# A nanobody interface with a Tumebacillus DUF1292 protein

## The starting complex

The target is a DUF1292 domain-containing protein from Tumebacillus, and the binder is a 126-residue nanobody. All structures here are computed, and every verdict rests on a predicted interface score, not on measured affinity.

Target sequence: MEHHKFRFLKGREYAFFHEDVHLLLIDFERDEKKEIYRIDDQEADGTYILEYPGELYIEQIKEIITAIFFVQVNEEHREGRYAMGAYFTCQRKEYALFYDRENLENTELIFFRAAATGTGDYELSNITDEDEYREVVEHIQERYGHMFA

Starting nanobody: DVQLVESGGGLVQAGGSLRVSCAASGRTFNPYAMGWFRQAPGKEREFVAAIRWSDGITYYADSVKGRFTISRDSAKNTVYLQMNSLKPEDTAVYYCAASLFASDAFVDLDVVYNYWGQGTQVTVSS

A model of the two together, with the target as the first chain:
């Protein structure tokens, strides 16, 4: 596959993981379109080296992106629109990790169990089991911890 | 790379007071929670106090309620533990800790703390 360097003048960029695949979502809000690329590398000046991940792969994750890439958090002590940092499987269950893309000074992370509803939508739920919670955090730190350093 | 660095530990007489501090350095760091844990020789590490970073809500272990106060200075990315009416039983290495991982399902900020300092020794003499 050929590597392509891109700079997107009119789109917002959102880096995230689907399992171990590092991806870039380009959201062209004005044109109501989204493009997804695989991130192969990032140069010292912040330029991404991108590859097209293939149409079948994009179709595979398209429902996830459409349904839950953004989530609104409306807690008394915490409010904002969070963006997906990762979507992954741990112990045969699926989870989504979010961060405050609109206020990067907020370094809190939130994550939920995710389940497809069968209608192209997803249900996000809190993890109430302490062992499950700690296992998922360990998984996040092992796979994605370099993003937080 | 975020580093937590404790300071202010030392030797103090029973009934005395001591203030320990923990500063976060490296990059922008506004976690979900910061807290203090302690470990005495031959014992397991135990929770002392925690503060939720966004709004300053605090939680304390029963053994320190009314004597210890956790506080924060978010502009300096620093958390403090004011320890009053110190007892020999408070002798321990005090560890600063922080968690990025928010959860509304667990009370008393009983979340995973994924950043840890190296600790500062507090010794309370009789």

Numbering runs sequentially along each chain, without an antibody numbering scheme.

CDR3 supplies most of the contacts. Its L100 and A102 form backbone hydrogen bonds with target L109, while its F101 lies against target L109, F111, V137, I140 and Q141. Binder F106, V111 and V112 rest on the target helix that carries Y133. CDR1 meets the target's E105–E108 loop and C-terminus, and CDR2 reaches target H77.

Each trial modifies the baseline, the best design up to that point. Changes always refer to the nanobody.

## CDR3 and the Y133 helix

Trial 1 makes R52I+F106L, and the result is far inferior by the score. In CDR2, isoleucine gives up the arginine's contact with target H77. In CDR3, leucine still touches target Y133 but no longer covers E130. Both side chains are smaller, so lost coverage is a plausible cause, though their effects cannot be separated.

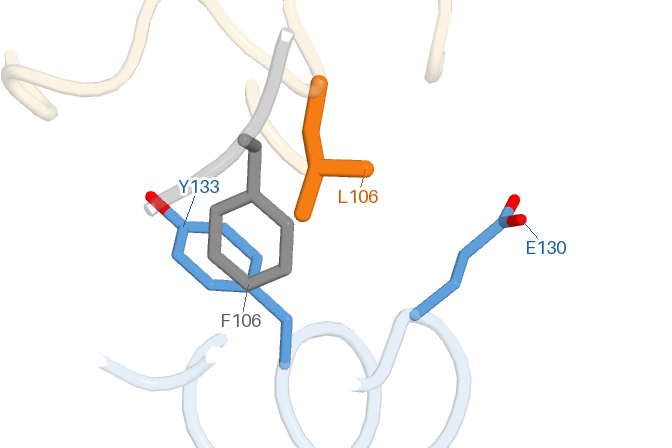
F106L near target E130 and Y133, with the old binder laid onto the new pose; in the close-ups, old side chains are gray, new ones orange and target residues blue. Here and below, any dashes link polar atoms that lie close in one sampled model; a bond that most other predictions lack is treated as absent in the text.

With L100A+N114L in trial 2, predicted binding is about the same. Alanine keeps the backbone bond to target L109 but loses the leucine's contacts with target T107 and F148. Across the CDR3 loop, L114 now rests on target Q141 and F148. One may offset the other, or neither side chain may matter much. The baseline stays.

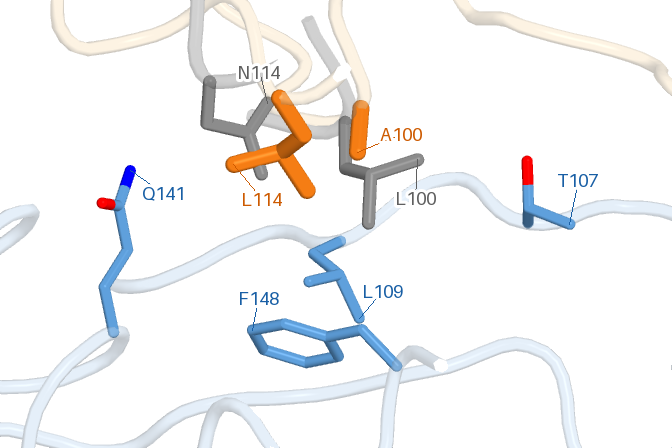
L100A+N114L with target T107, L109, Q141 and F148.

Trial 3 introduces F106Y alone, and the modelled interface improves. The ring still lies on target E130 and Y133, and the residue now hydrogen-bonds to the backbone of target I127 and T128. Tyrosine appears to suit a site where a surface for packing adjoins exposed peptide groups. Binder Y32 and S103 also gain hydrogen bonds, to target H77 and Y133 respectively, although backbone bonds from binder N30 and F101 disappear. F106Y enters the baseline.

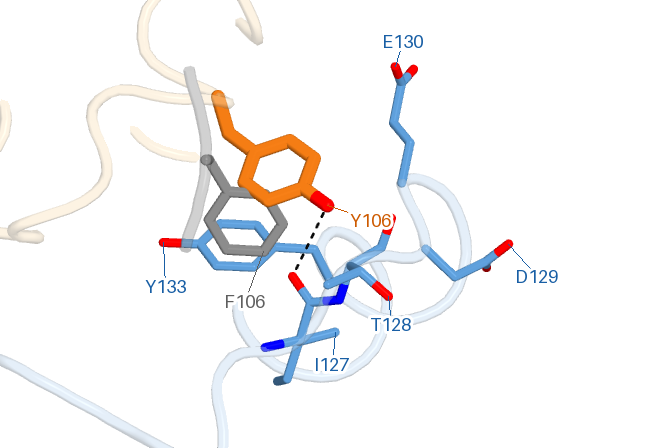
F106Y with target I127, T128, D129, E130 and Y133, the old binder laid onto the new pose.

A105R, in trial 4, leaves the score essentially level. The alanine has no consistent contact in this baseline, whereas arginine reaches target T128. That extra touch is evidently too little to matter, and the change is not kept.

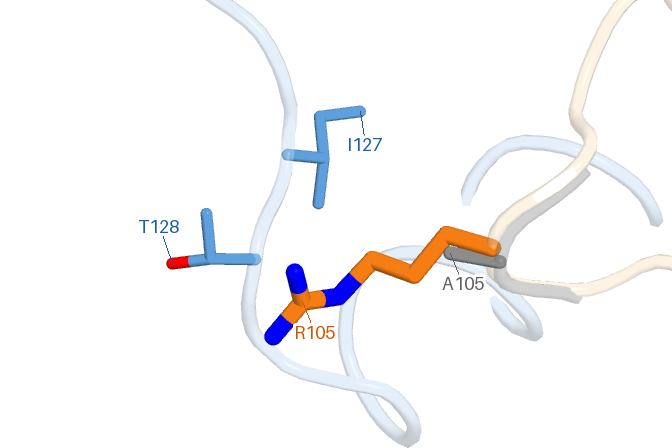
A105R beside target I127 and T128.

Trial 5 tests S103D, with no clear effect on expected affinity. Like serine, aspartate sits against target Y133 and hydrogen-bonds to it, so either small polar residue seems able to fill the role. Two CDR1 hydrogen bonds are lost without evident cost. Serine remains in the baseline.

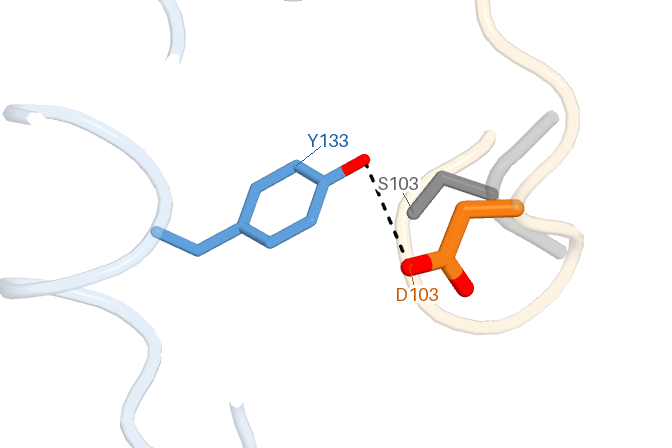
S103D next to target Y133.

## Around target H77 and the I127–T128 backbone

Trial 6 combines T28K+D55T+D104S+L109Y, which is predicted to diminish binding sharply. The variant has no reliably modelled position on the target. Beforehand, binder T28 makes no lasting contact, D55 and D104 only graze target H77, and binder L109 rests on target E130. These modest contacts do not explain so large a drop.

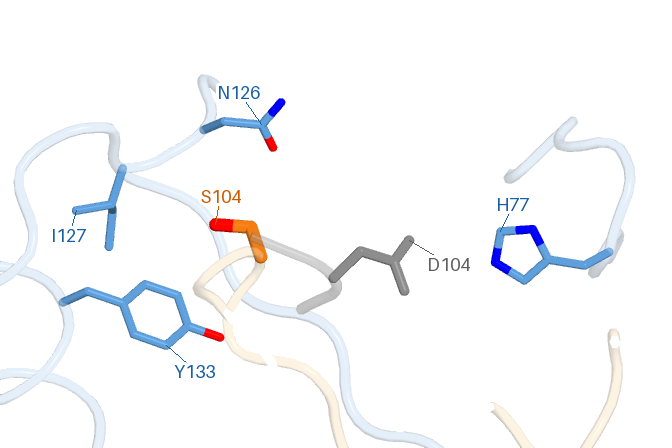
D104S with target H77, N126, I127 and Y133, the variant laid onto the earlier design's pose.

In trial 7, D55E+Y106H is inferior by the score. The longer E55 lies against target H77, while binder R52 loses that contact and sits near the like-charged target R78. H106 keeps a ring on target E130 and Y133 and a hydrogen bond to the I127 backbone, but loses the bond to T128. Histidine may be too short to replace tyrosine fully, though the CDR2 rearrangement could also contribute.

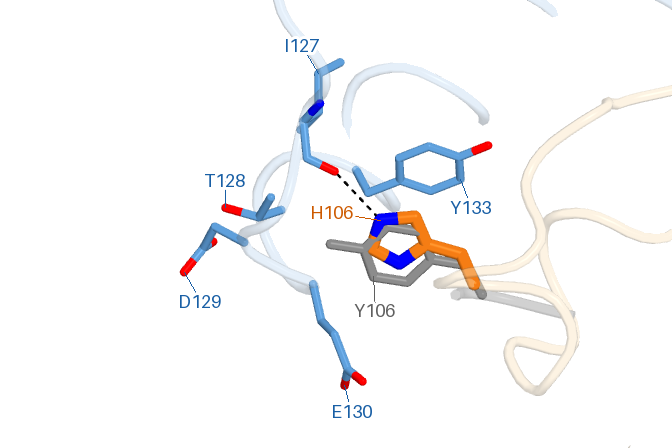
Y106H with target I127, T128, D129, E130 and Y133.

Trial 8 applies P31A+S103T+Y106L+Y113S, and the modelled interface deteriorates severely, leaving the binder's placement uncertain. In the baseline, binder P31 and Y113 merely brush target T107 and Q141, while S103 hydrogen-bonds to target Y133. Leucine at 106 has neither tyrosine's ring nor its hydroxyl, which makes it a suspect, but any of the four changes could be involved.

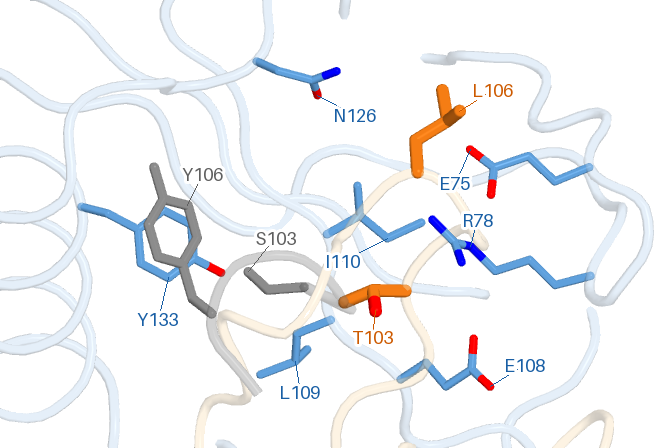
Y106L+S103T amid target residues including L109, I110, N126 and Y133, the variant laid onto the earlier design's pose.

## The hydrophobic patch and its borders

L100I+F101P, in trial 9, is expected to reduce affinity greatly, and no dependable complex emerges. Proline removes the ring that spans target L109, F111, V137, I140 and Q141. It also constrains the backbone between the two residues that pair with target L109, while isoleucine adds branching close to that backbone. Lost hydrophobic burial and a distorted loop are both reasonable inferences.

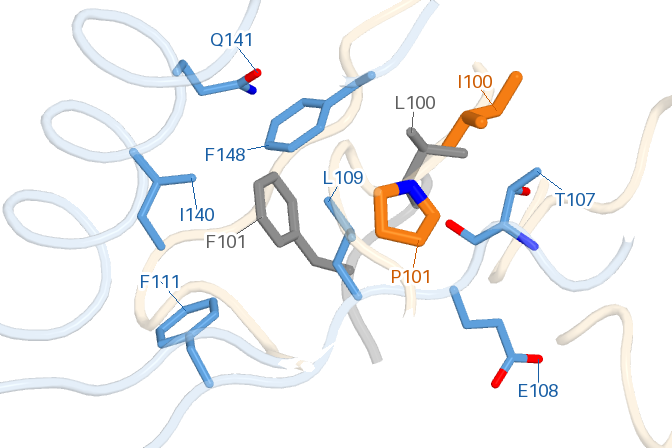
L100I+F101P with target L109, F111, I140, F148 and neighbours, the variant laid onto the earlier design's pose.

Trial 10 makes L100N+N114F and scores about even with the baseline. N100 gives up target F148, hydrogen-bonds to target T107 and preserves the backbone bond to target L109. F114 lies against target Q141 and A149, where asparagine made only glancing contact with Q141 and F148. Together with trial 2, this suggests that leucine is replaceable at 100, at least when the backbone pairing survives and 114 is more hydrophobic. Neither change is kept.

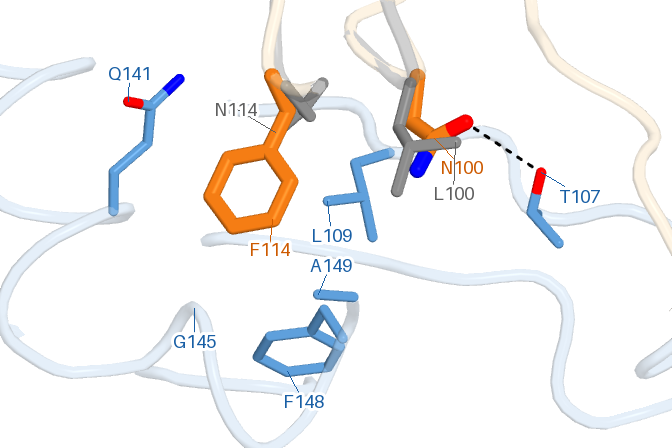
L100N+N114F with target T107, L109, Q141, G145, F148 and A149.

Y32H+R52N+Y106Q+L109V proves far inferior by the score in trial 11, with no trustworthy binding geometry. All the replaced residues touch the target in the baseline: Y32 at H77 and E108, R52 at H77, Y106 at I127, T128, E130 and Y133, and binder L109 at E130. Shrinking them together probably removes too much contact across the three CDRs.

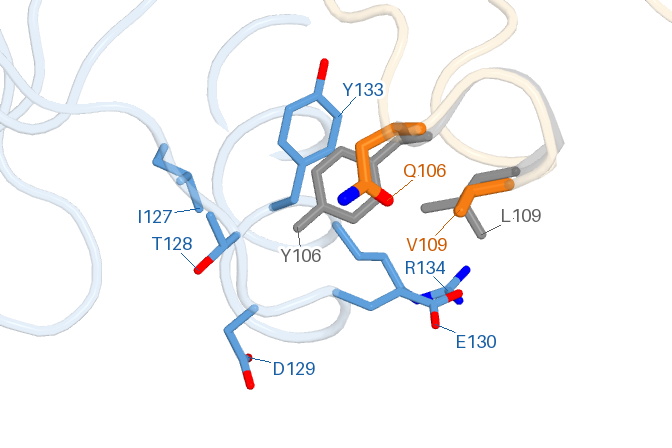
Y106Q+L109V near target I127, T128, D129, E130, Y133 and R134.

Trial 12 trims CDR3 with V111A, and the modelled interface holds steady. Alanine loses target E138 but keeps the contact with target R134 and the backbone hydrogen bond to target Q141. Binder V112 meanwhile picks up target V137. Valine's extra bulk appears dispensable, but with no gain from removing it, the baseline stands.

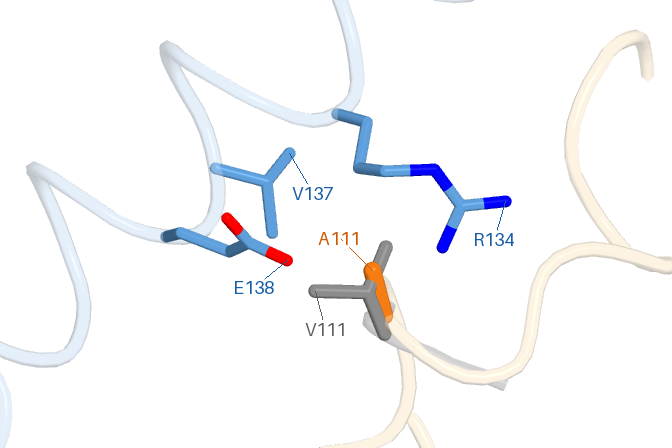
V111A with target R134, V137 and E138.

## The CDR loops along the acidic rim

Trial 13 brings together N30R+S103D+A105R+N114Q, a set predicted to boost binding. In CDR1, R30 keeps the backbone bond to target T107 but loses asparagine's bond to target E105. D103 retains serine's interactions with target Y133. R105 now lies along target N126 and hydrogen-bonds to the I127 backbone, and Q114 settles against target Q141.

S103D and A105R were each neutral alone, so the gain may come from the other changes or from the combination. All four are carried forward.

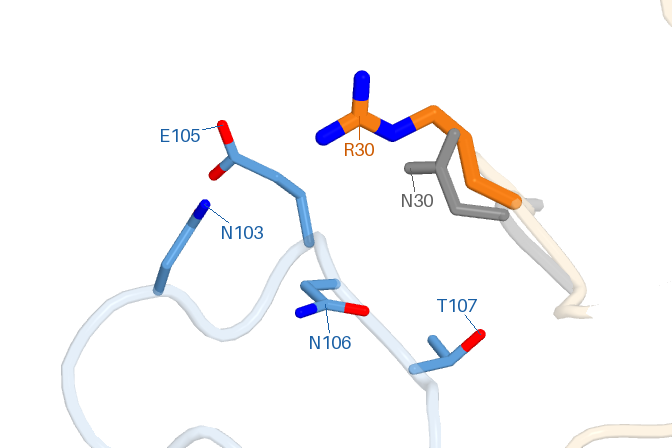
N30R with target N103, E105, N106 and T107.

With D55S+L100D+R105G+Y106F in trial 14, the modelled interface deteriorates drastically and the binder cannot be placed with confidence. D55 only skims target H77 beforehand, but the other positions are more engaged. Aspartate at 100 would put a charge beside hydrophobic target L109 and F148, unlike the neutral alanine and asparagine tolerated earlier. Glycine and phenylalanine remove side-chain groups able to bond to the target's I127–T128 backbone. The loss cannot be assigned to any one change.

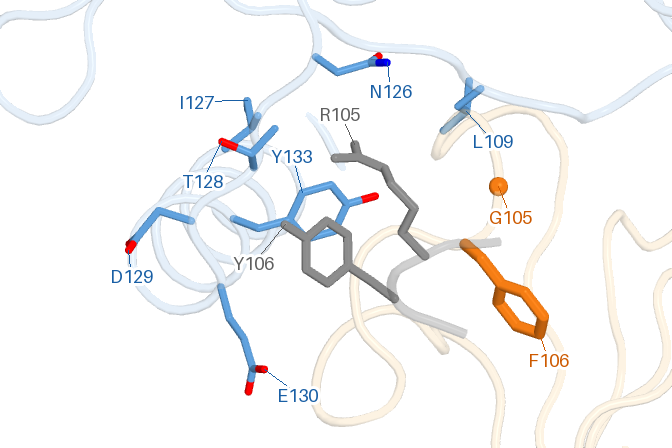
R105G+Y106F with target L109, N126, I127, T128, E130 and Y133, the variant laid onto the earlier design's pose.

Trial 15, Y32Q+Y106M, is expected to reduce affinity substantially. Q32 still touches target E108, as tyrosine did. M106 contacts target T128 and Y133 but loses E130 and the hydrogen bonds to the target backbone. Binder F101 also slips away from target I140, and binder V111 loses its bond to target Q141. This pattern suggests that Y106 helps seat the wider loop, although Y32Q may share responsibility.

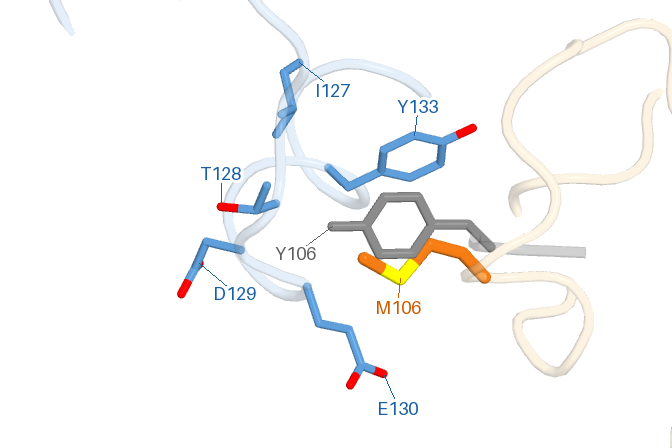
Y106M with target I127, T128, D129, E130 and Y133.

The pair S99T+D108Y in trial 16 is superior by the score. Neither serine nor threonine at 99 contacts the target consistently. Nor does D108, but Y108 lies against target E130 and hydrogen-bonds to it. Replacing a negative charge with a hydrogen-bond donor near a glutamate is the more obvious explanation, though T99 could influence loop shape. Binder A102 and V112 also gain contacts with target E108 and V137 respectively. Both changes join the baseline.

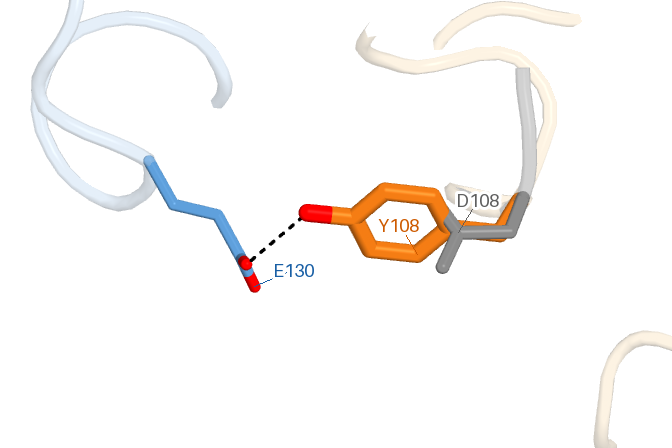
D108Y beside target E130.

Trial 17 places I57Y in CDR2, and predicted binding barely moves. Neither side chain makes sustained contact with the target, so the added ring apparently has nothing to engage. Isoleucine stays.

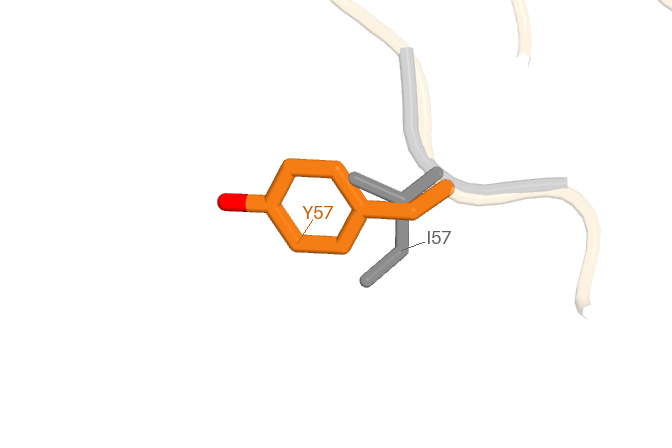
I57Y, with no target residue close enough to be drawn.

## The whole interface

The best design overall comes from trial 16 and carries N30R+S99T+S103D+A105R+F106Y+D108Y+N114Q. It is far superior to the starting nanobody by the score, and its interface is predicted with confidence.

Final nanobody: DVQLVESGGGLVQAGGSLRVSCAASGRTFRPYAMGWFRQAPGKEREFVAAIRWSDGITYYADSVKGRFTISRDSAKNTVYLQMNSLKPEDTAVYYCAATLFADDRYVYLDVVYQYWGQGTQVTVSS

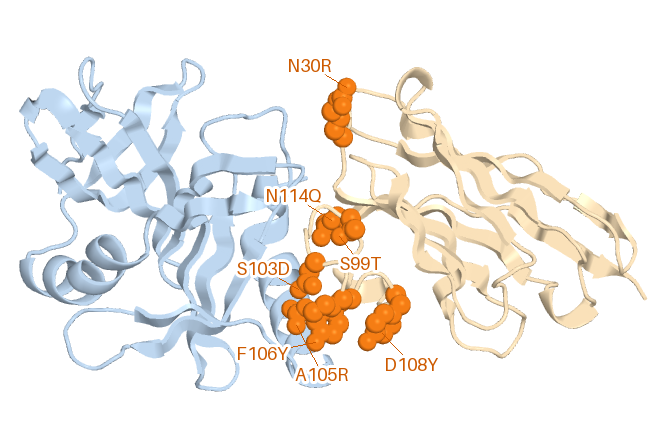
The final complex, with the target pale blue, the binder pale orange and side chains that differ from the start shown as orange spheres.

## What this target wants from a binder

The predictions favor a CDR3 that pairs its backbone with target L109 through positions 100 and 102, and lays a large hydrophobic side chain, here F101, on target L109, F111, V137 and I140. At 106 they favor tyrosine, whose ring covers target E130 and Y133 while its hydroxyl can reach the I127–T128 backbone. This is the only gain traced to a single change.

Around that core, the best model has a small polar residue at 103 for target Y133, arginine at 105 for the I127 backbone, tyrosine at 108 for E130 and glutamine at 114 for Q141. Aliphatic residues at binder 109, 111 and 112 cover the helix, and CDR1 touches target T107 and E108. These roles are less individually established, and positions 57 and 111 tolerate the replacements tried.

The predictions argue against replacing Y106, putting proline at 101 or a negative charge at 100, and shrinking several contact residues at once. Each warning comes from combined changes, so it marks a risk without establishing an individual cause.